# Substitutions in a minibinder against copper chaperone PCu(A)C

The target is the copper chaperone PCu(A)C from Caulobacterales, possibly a single domain of it.

Target sequence: MRGWMALALLAVALSGCATAPTPMTWAFSADRQEGAKLALGVPDTDDVLLVAVCEPQSGEISLTIVGRPNDAAVLELHSGKIWQRYAGAGIGGGDSIVGAMDIQFHLRADDPVLAQVADTGELTLVLGARRQILPNGFASEHDFITACRARP

Starting binder sequence: MSKNLEVISVKESASKDHEYFILRVRDKDTGKVRFYLGRARKKDVDEGKPTPIRVSPANSADSEPPTFVLTYEDGKPRFRPVD

In silico complex, binder last:
């Protein structure tokens, strides 16, 4: 009895090894018809952590982050020592389809934390208990934030 | 082709002059789901007529972005394939 239990426990422990994290990449695009768009996720999948959109030169950014149910609707963005808190604009999707767990935030392109992101590519998200250091995507993050900045 | 694509969720975000759309889209042949982004002018949305919208994947390159027709049903956006 003890020998069988010990062997079973060892087999379960060996089979429980953690899997490697799925790499996420930044994607930026902009044109006259679509506006400026930025995403972080696994390419060619629905595994997307965030999507940001703006009308170029408007100074305003809409950020959508995949959140958990009942997560606080408060986001912190950190870049280096600069950080800012944002209240969520809505919880749940805008229709009857699955995906109601996305949380949307309104950002200004001239927020100091975004200036730091544009300069360094460093960005950390804090959403409730979820803290995530994002891969550095400097060119994509820089180009998006620059495109969204208000016209002088 | 957009006819093999099924929009399974839509989220809207508004700006001063545009409505932005974040879509989860399933490819019926493969079962893969991707995020797509699109936008429409607010004046076209406010007029309520069917509006063709080119959407592009949020997190990948795609050489042939599909077009959907945007309509509103009971105040909710619906995206239907073209072709």
């Amino acid at each position: 009895m003890r020998g069988w239990m010990a062997l079973a426990l060892l087999a379960v422990a060996l089979s429980g090894c953690a899997t490697a994290p799925t790499p996420m990449t930044w994607a930026f695009s902009a044109d006259r018809q679509e506006g400026a768009k930025l995403a972080l996720g696994v390419p060619d999948t629905d595994d997307v952590l965030l999507v940001a959109v703006c009308e170029p030169q408007s100074g305003e950014i809409s950020l959508t982050i995949v959140g958990r149910p009942n997560d606080a609707a408060v986001l912190e963005l950190h870049s280096g020592k600069i950080w800012q808190r944002y209240a969520g604009a809505g919880i749940g999707g805008g229709d009857s389809i699955v995906g109601a767990m996305d949380i949307q935030f309104h950002l200004r392109a001239d927020d100091p934390v975004l200036a730091q992101v544009a300069d360094t590519g460093e960005l950390t998200l804090v959403l409730g208990a979820r803290r995530q250091i994002l891969p550095n995507g400097f060119a994509s993050e820089h180009d998006f934030i620059t495109a969204c900045r208000a016209r002088p | 082709m957009s006819k093999n694509l099924e929009v399974i969720s839509v989220k809207e975000s508004a700006s001063k002059d545009h409505e932005y759309f974040i879509l989860r889209v399933r490819d019926k042949d493969t079962g893969k789901v991707r995020f797509y982004l699109g936008r429409a002018r607010k004046k076209d949305v406010d007029e309520g007529k069917p509006t063709p919208i080119r959407v592009s994947p949020a997190n990948s390159a795609d050489s042939e972005p599909p077009t959907f027709v945007l309509t509103y049903e009971d105040g909710k956006p619906r995206f239907r394939p073209v072709d």

Every structure and outcome here is a computed prediction, not a measurement.

## Tyr20→Phe + Arg39→Phe + Pro57→Leu

This variant gives a loss of predicted affinity. In the starting binder, Tyr20 hydrogen-bonds to target Cys54 and Glu55, Arg39 forms a salt bridge with Glu55 and bonds to the target backbone at Arg32 and Gln33, and Pro57 has no stable contact. Phenylalanine cannot supply those polar interactions, a plausible cause, though the variant cannot be placed reliably on the target.

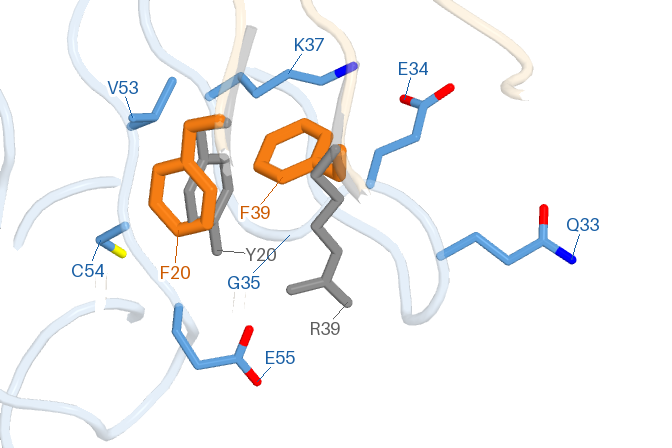
Arg39→Phe and Tyr20→Phe are overlaid on the earlier pose near target Gln33, Val53 and Glu55, with old side chains gray, new ones orange and target residues blue. Each close-up shows one of several predicted models, with close polar atoms joined by dashes; the text goes by what most predictions agree on, which may be fewer bonds.

## Ala14→Asp

The Ala14→Asp variant is a keeper, predicted to bind far better than the starting design. Alanine makes no lasting contact from the binder's first strand, whereas Asp14 hydrogen-bonds through its backbone to target Gln104. That bond does not need an aspartate side chain, and contacts with target Ile97 and Ser62 disappear, so the size of the gain is not well explained.

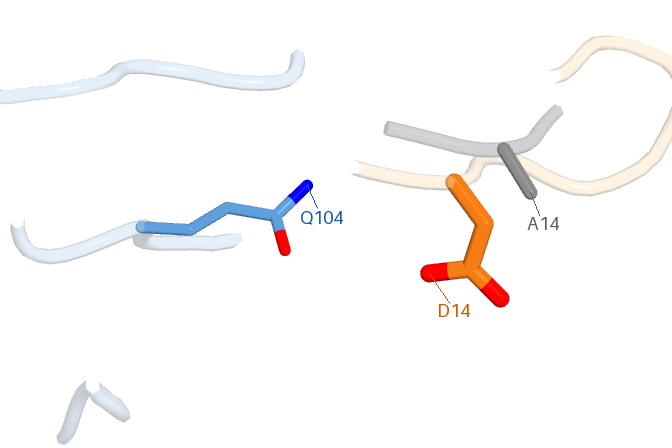
Ala14→Asp is shown beside target Gln104.

## Arg41→Leu

With Arg41→Leu in place, predicted binding is about the same as for the best design so far. Neither side chain engages the target consistently from this spot on the third strand, which probably explains the tolerance. Arg41 stays.

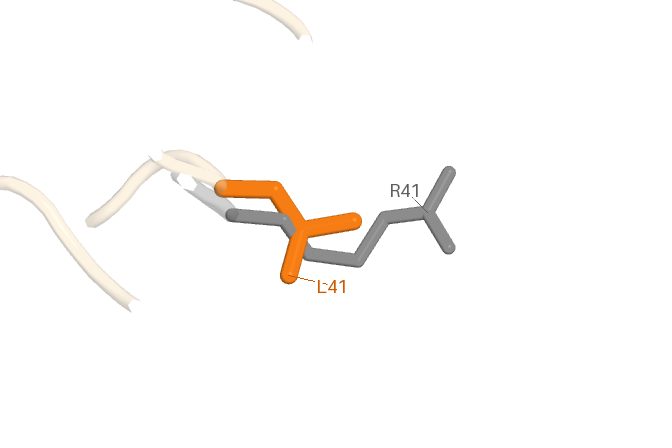
Arg41→Leu is shown with no target residue close enough to draw.

## Ile8→Val + Ser9→Ile + His18→Asp

Upon these substitutions, the complex is predicted to form far less readily, and they are discarded. Beforehand, binder Ile8 has no regular partner, Ser9 grazes target Asp95 and Ser96, and His18 grazes target Glu55. Asp18 might repel that glutamate, but the variant has no dependable pose in which to check this.

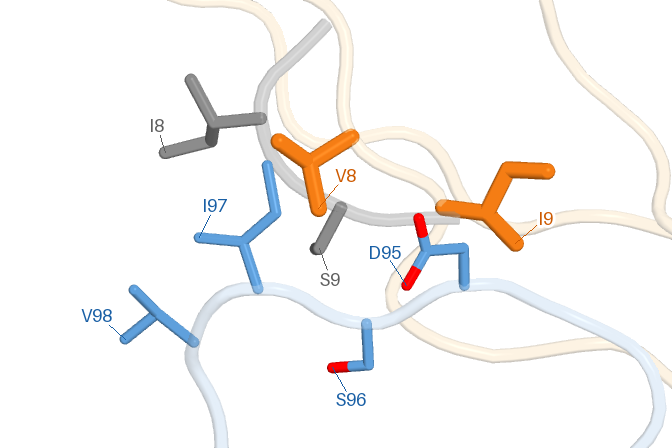
Ser9→Ile and Ile8→Val are overlaid on the earlier pose beside target Asp95, Ser96, Ile97 and Val98.

## Ser56→Glu

Once Ser56→Glu is in the sequence, expected affinity is far lower. The serine, in a binder loop, hydrogen-bonds to target Glu34. Glutamate gains a salt bridge with target Lys37 but brings negative charge close to Asp31 and Glu34, while binder Arg54 stops packing against target Gln33 and Glu34. Repulsion in this acidic patch likely outweighs the new bridge.

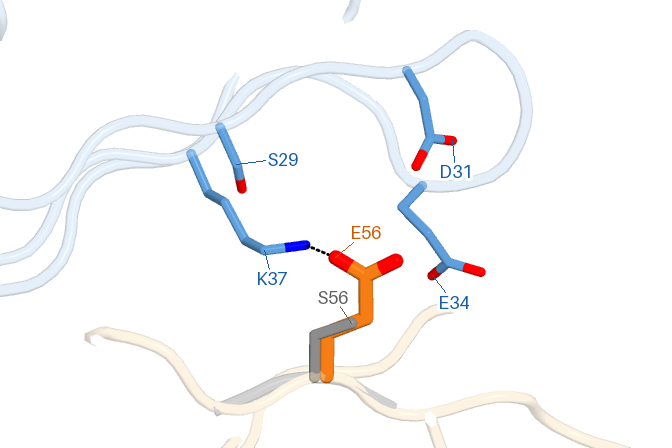
Ser56→Glu is shown among target Ser29, Asp31, Glu34 and Lys37.

## Asp14→Leu + Phe35→Asn

The sequence containing this pair is predicted to bind far more loosely. Leu14 loses the backbone bond to target Gln104 and only brushes His106. On the binder's third strand, Phe35 lies against target Val48, Val51 and Val66; asparagine keeps only Val48 and bonds to the backbone of target Asp46. Poorer hydrophobic cover may matter, but either substitution could be responsible.

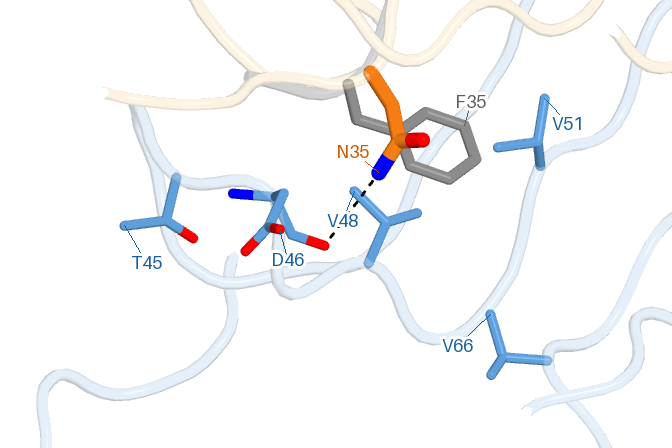
Phe35→Asn is shown with target Asp46, Val48, Val51 and Val66.

## Val33→Met + Arg54→Leu

This variant brings a large loss of predicted affinity. Met33 preserves valine's backbone pairing and packing with target Asp46. Leu54, on the fourth strand, gives up arginine's salt bridges to target Asp31 and Glu34 and scarcely reaches the latter. The missing positive charge is the likelier cause, although it is not tested alone.

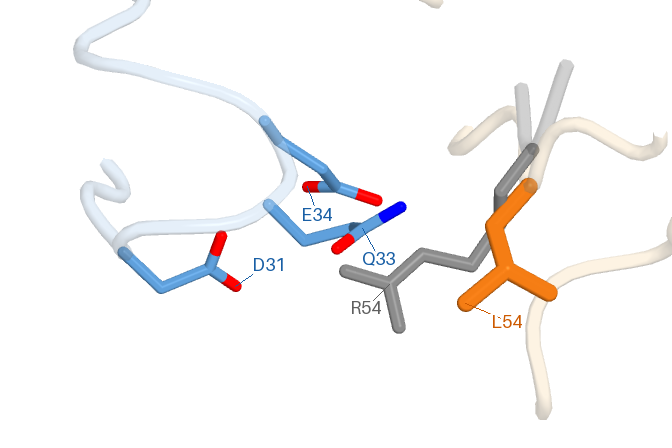
Arg54→Leu is shown facing target Asp31, Gln33 and Glu34.

## Glu12→Lys + Phe35→Ile + Pro77→Leu

This variant is one to drop, as it is predicted to bind worse. Ile35 touches target Asp46 and Val48 but lacks phenylalanine's reach to Val51 and Val66. Binder positions 12 and 77 have marginal contact at most, before and after. Isoleucine's branching near the backbone may fit poorly, but the contacts cannot assign the loss.

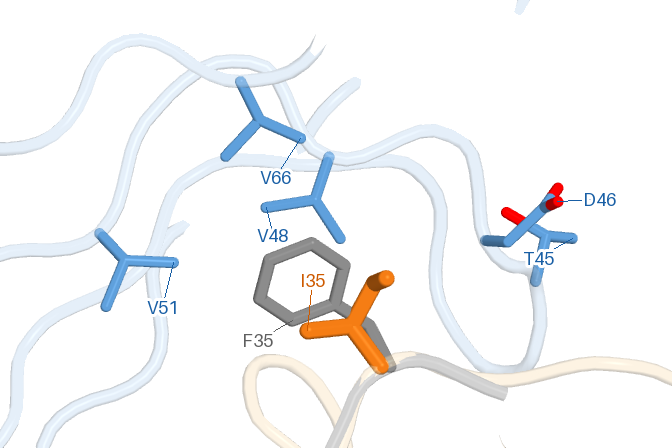
Phe35→Ile is shown near target Asp46, Val48, Val51 and Val66.

## Ser9→Tyr + Val10→Arg + Asn59→Tyr

With these substitutions in place, modelled binding is far weaker than for the best design so far. Binder Ser9 and Val10 skim the target loop from Gly94 to Ser96, while Asn59 bonds to the target backbone at Val42 and Thr45. The larger replacements may crowd these loops, but no trustworthy pose emerges to confirm it.

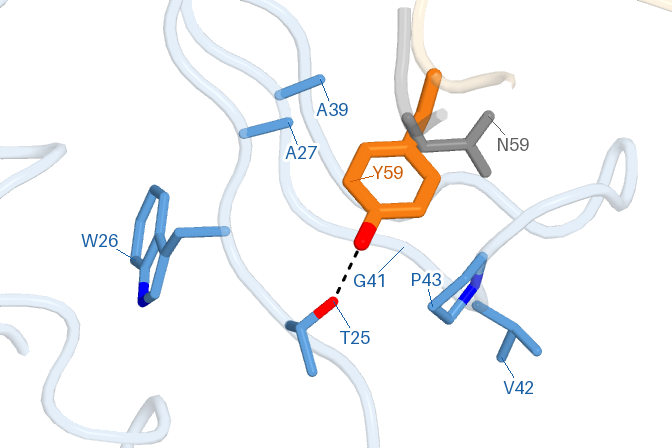
Asn59→Tyr is shown with target Thr25, Ala39, Gly41, Val42 and Pro43.

## Tyr20→Trp + Leu37→Val

Upon Tyr20→Trp + Leu37→Val, the complex is predicted to form more readily, and both are carried forward. On the second strand, Trp20 gives up tyrosine's bond to the backbone of target Glu55 and rests against Cys54 as well as Val53. Binder Val37 keeps contact with target Lys37 and exchanges Val51 for Val53. A larger ring and a smaller neighbour may fit this surface well together. The first strand's contacts also change, including loss of the Asp14 bond to target Gln104, so the credit cannot be divided.

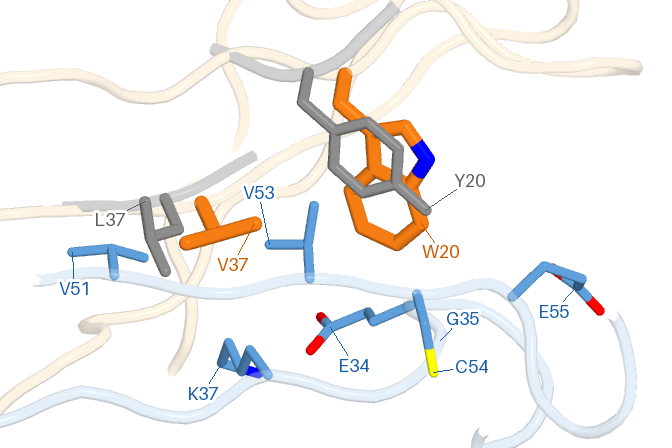
Tyr20→Trp and Leu37→Val are shown against target Lys37, Val51, Val53, Cys54 and Glu55.

## Val37→Pro + Arg39→Phe + Ala58→Lys

Once these substitutions are in the sequence, predicted affinity is far lower. The variant's placement is uncertain, and each change has a possible cost. Proline may distort the strand where Val37 meets target Lys37 and Val53, phenylalanine cannot keep Arg39's salt bridge to target Glu55, and lysine adds bulk and charge where Ala58 touches target Val51.

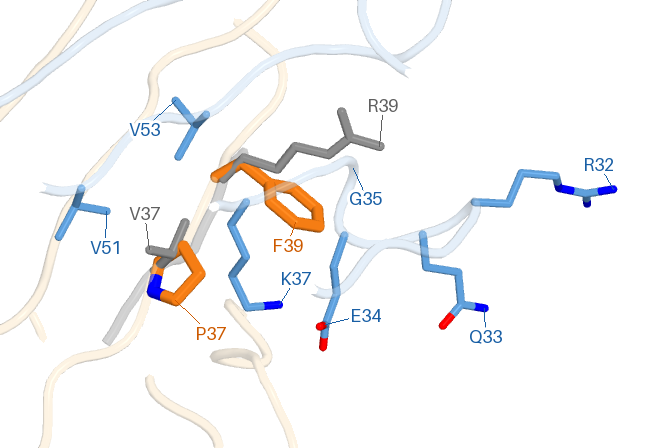
Arg39→Phe and Val37→Pro are overlaid on the earlier pose near target Arg32, Gln33, Lys37 and Val53.

## Asn59→Val

The sequence containing Asn59→Val is predicted to bind about as tightly, so Asn59 stays. Asparagine's hydrogen bonds to the target backbone at Val42 and Asp44 give way to valine's packing against target Ala39, Gly41 and Pro43. Polar and nonpolar contacts appear to trade evenly in this binder loop.

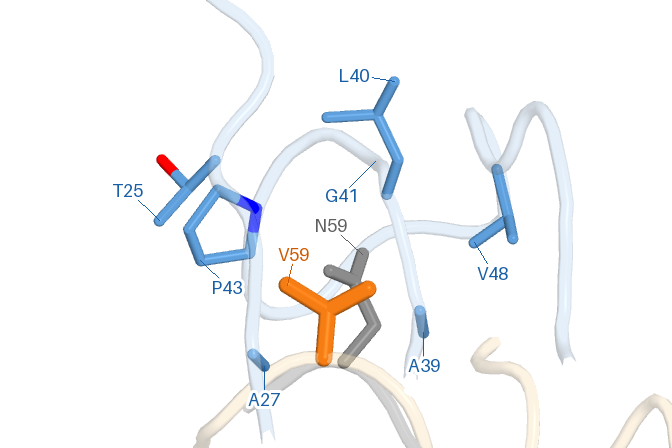
Asn59→Val is shown beside target Ala39, Gly41, Pro43 and Val48.

## Ser13→Val + Phe35→Leu + Pro57→Lys

This variant is a keeper, predicted to bind better, and becomes the best design so far. Pro57 hardly meets the target, whereas Lys57 forms a salt bridge with target Asp44. Val13 loses serine's hydrogen bond to target Ser62, which the backbone of binder Asp14 now engages. Leu35 retains target Asp46 and Val48 but not Val66.

The new charge pair is an appealing explanation, though it is not isolated. Leu35 has the same partners as Ile35 in the earlier losing design, so those contacts alone do not explain the difference.

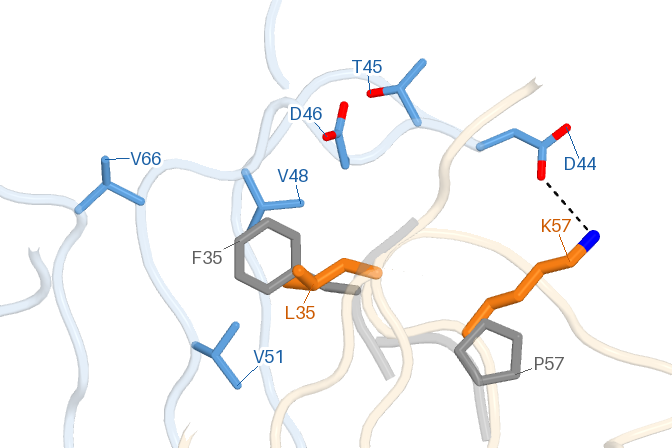
Phe35→Leu and Pro57→Lys are shown with target Asp44, Asp46, Val48 and Val66.

## Glu12→Ala

With Glu12→Ala in place, computed binding is about the same as for the best design so far, which keeps Glu12. The backbone bond to target Gln104 moves from binder position 12 to Asp14, and alanine only grazes target Ile91. The glutamate side chain seems to contribute little.

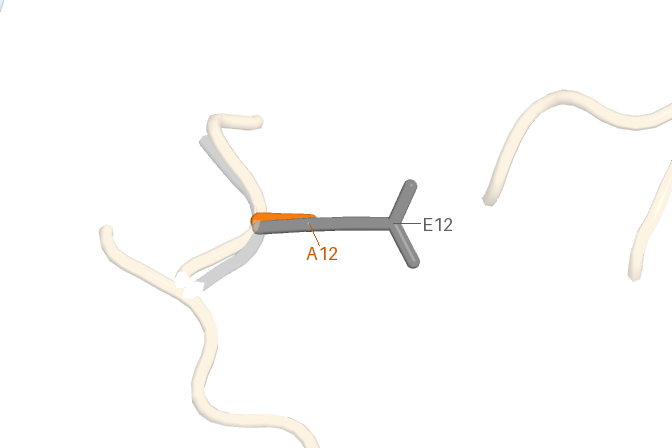
Glu12→Ala is shown without any target residue in drawing range.

## Ile8→Val

Upon Ile8→Val, the complex is predicted to form about as readily, and Ile8 is retained. A faint contact with target Ser96 becomes a faint contact with Asp95. This suggests that the earlier loss involving Val8 owes more to Ser9→Ile or His18→Asp, although the surrounding sequence now differs.

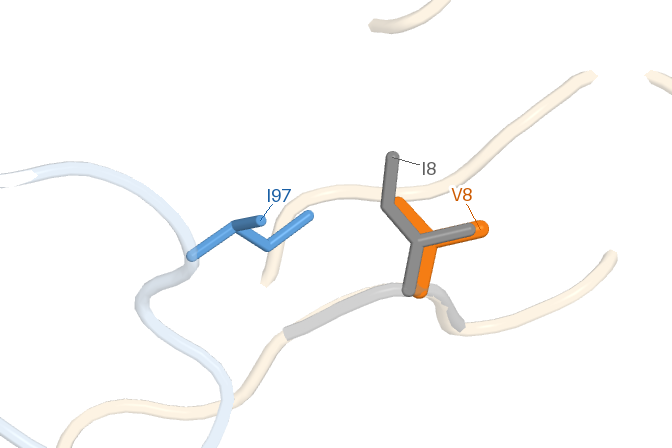
Ile8→Val is shown near target Ile97.

## Arg39→Tyr

Once Arg39→Tyr is in the sequence, expected affinity is far lower. Tyrosine lies against target Gln33, Glu34 and Gly35, but loses the salt bridge to Glu55 and the bonds to the backbone of Arg32 and Gln33. Made alone, this substitution is the clearest sign that packing cannot replace arginine's charge and hydrogen-bond donors here.

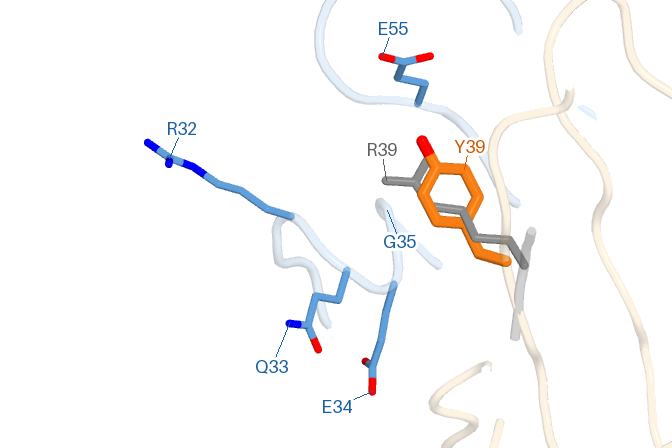
Arg39→Tyr is shown among target Arg32, Gln33, Glu34, Gly35 and Glu55.

## Asn59→Val in the Lys57 background

The sequence containing Asn59→Val again binds with essentially unchanged predicted tightness and is not adopted. Valine forfeits bonds to the target backbone at Val42 and Thr45, but adds packing against Thr25, Ala39 and Gly41 and backbone pairing with Asp44. The exchange again appears balanced.

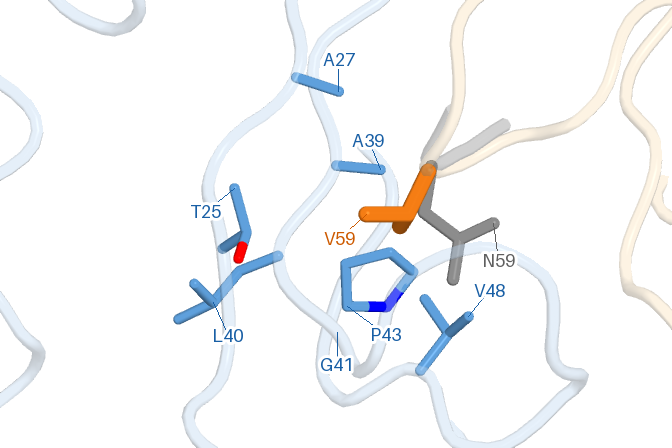
Asn59→Val is shown with target Thr25, Ala39, Gly41, Pro43 and Val48.

## Ile8→Ala + Ala58→Arg

This variant gives a large loss of predicted affinity. Both positions actually gain contacts: Ala8 meets target Ile97, and Arg58 hydrogen-bonds to target Ser29 and the backbone of Ala27 and Lys37, where alanine makes only light contact. Elsewhere, binder Lys32 loses its hold on target Asp44, and binder Glu12 its bond to target Gln104. Accommodating arginine may displace the binder, but the cause remains uncertain.

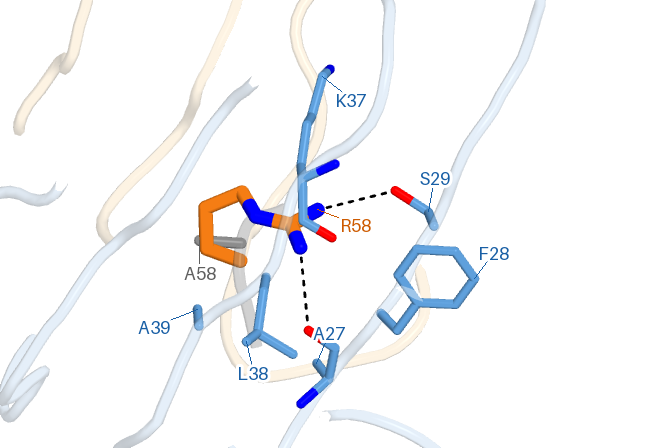
Ala58→Arg is shown against target Ala27, Ser29, Lys37 and Ala39.

## Arg39→Pro + Lys76→Arg

This variant is dropped, as it is predicted to bind worse. Pro39 still touches target Glu34 but has none of arginine's polar contacts, and Arg76, on the sixth strand, loses lysine's salt bridge to target Asp95. Either could hurt. The contacts do not explain why the penalty is milder than for Arg39→Tyr.

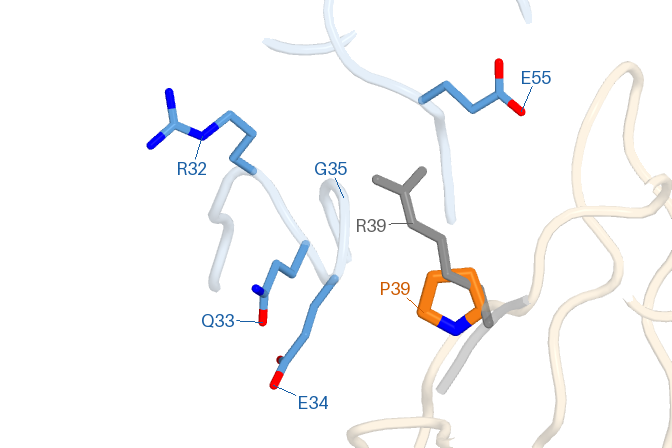
Arg39→Pro is shown near target Arg32, Gln33, Glu34 and Glu55.

## The best design overall

The best design carries Ser13→Val + Ala14→Asp + Tyr20→Trp + Phe35→Leu + Leu37→Val + Pro57→Lys. It is predicted to bind far better than the starting design, with a confidently modelled interface.

Final binder sequence: MSKNLEVISVKEVDSKDHEWFILRVRDKDTGKVRLYVGRARKKDVDEGKPTPIRVSKANSADSEPPTFVLTYEDGKPRFRPVD

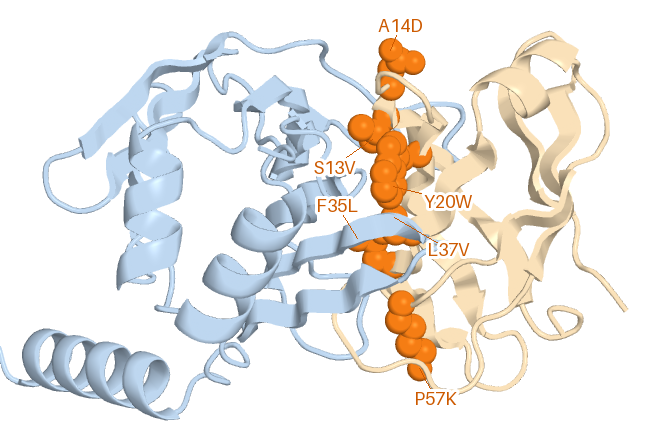
The whole final complex shows the target in pale blue and the binder in pale orange, with side chains that differ from the start as orange spheres.

## What this target wants from a binder

The predictions favor positive charges and hydrogen-bond donors facing the target's acidic residues. Binder Arg39, paired with target Glu55, and the small, neutral Ser56, bonded to target Glu34, have support from single substitutions. Support comes only from combined changes for binder Arg54 against target Asp31 and Glu34, Lys57 against target Asp44, and Lys76 against target Asp95.

Around target Val48, Val51 and Val53, the predictions favor a hydrophobic binder face, with Trp20 and Val37 together and Leu35 nearby. Binder Val33 adds backbone pairing with target Asp46. Asp14 is strongly favored over alanine, though the reason is unclear. The binder tolerates valine at positions 8 and 59, alanine at 12 and leucine at 41, without predicted benefit.

The predictions argue most directly against glutamate at binder position 56 and against replacing Arg39. With less certainty, they also disfavor removing Arg54, a polar residue at 35, proline in the third strand, and long basic side chains at 58, even where these add contacts.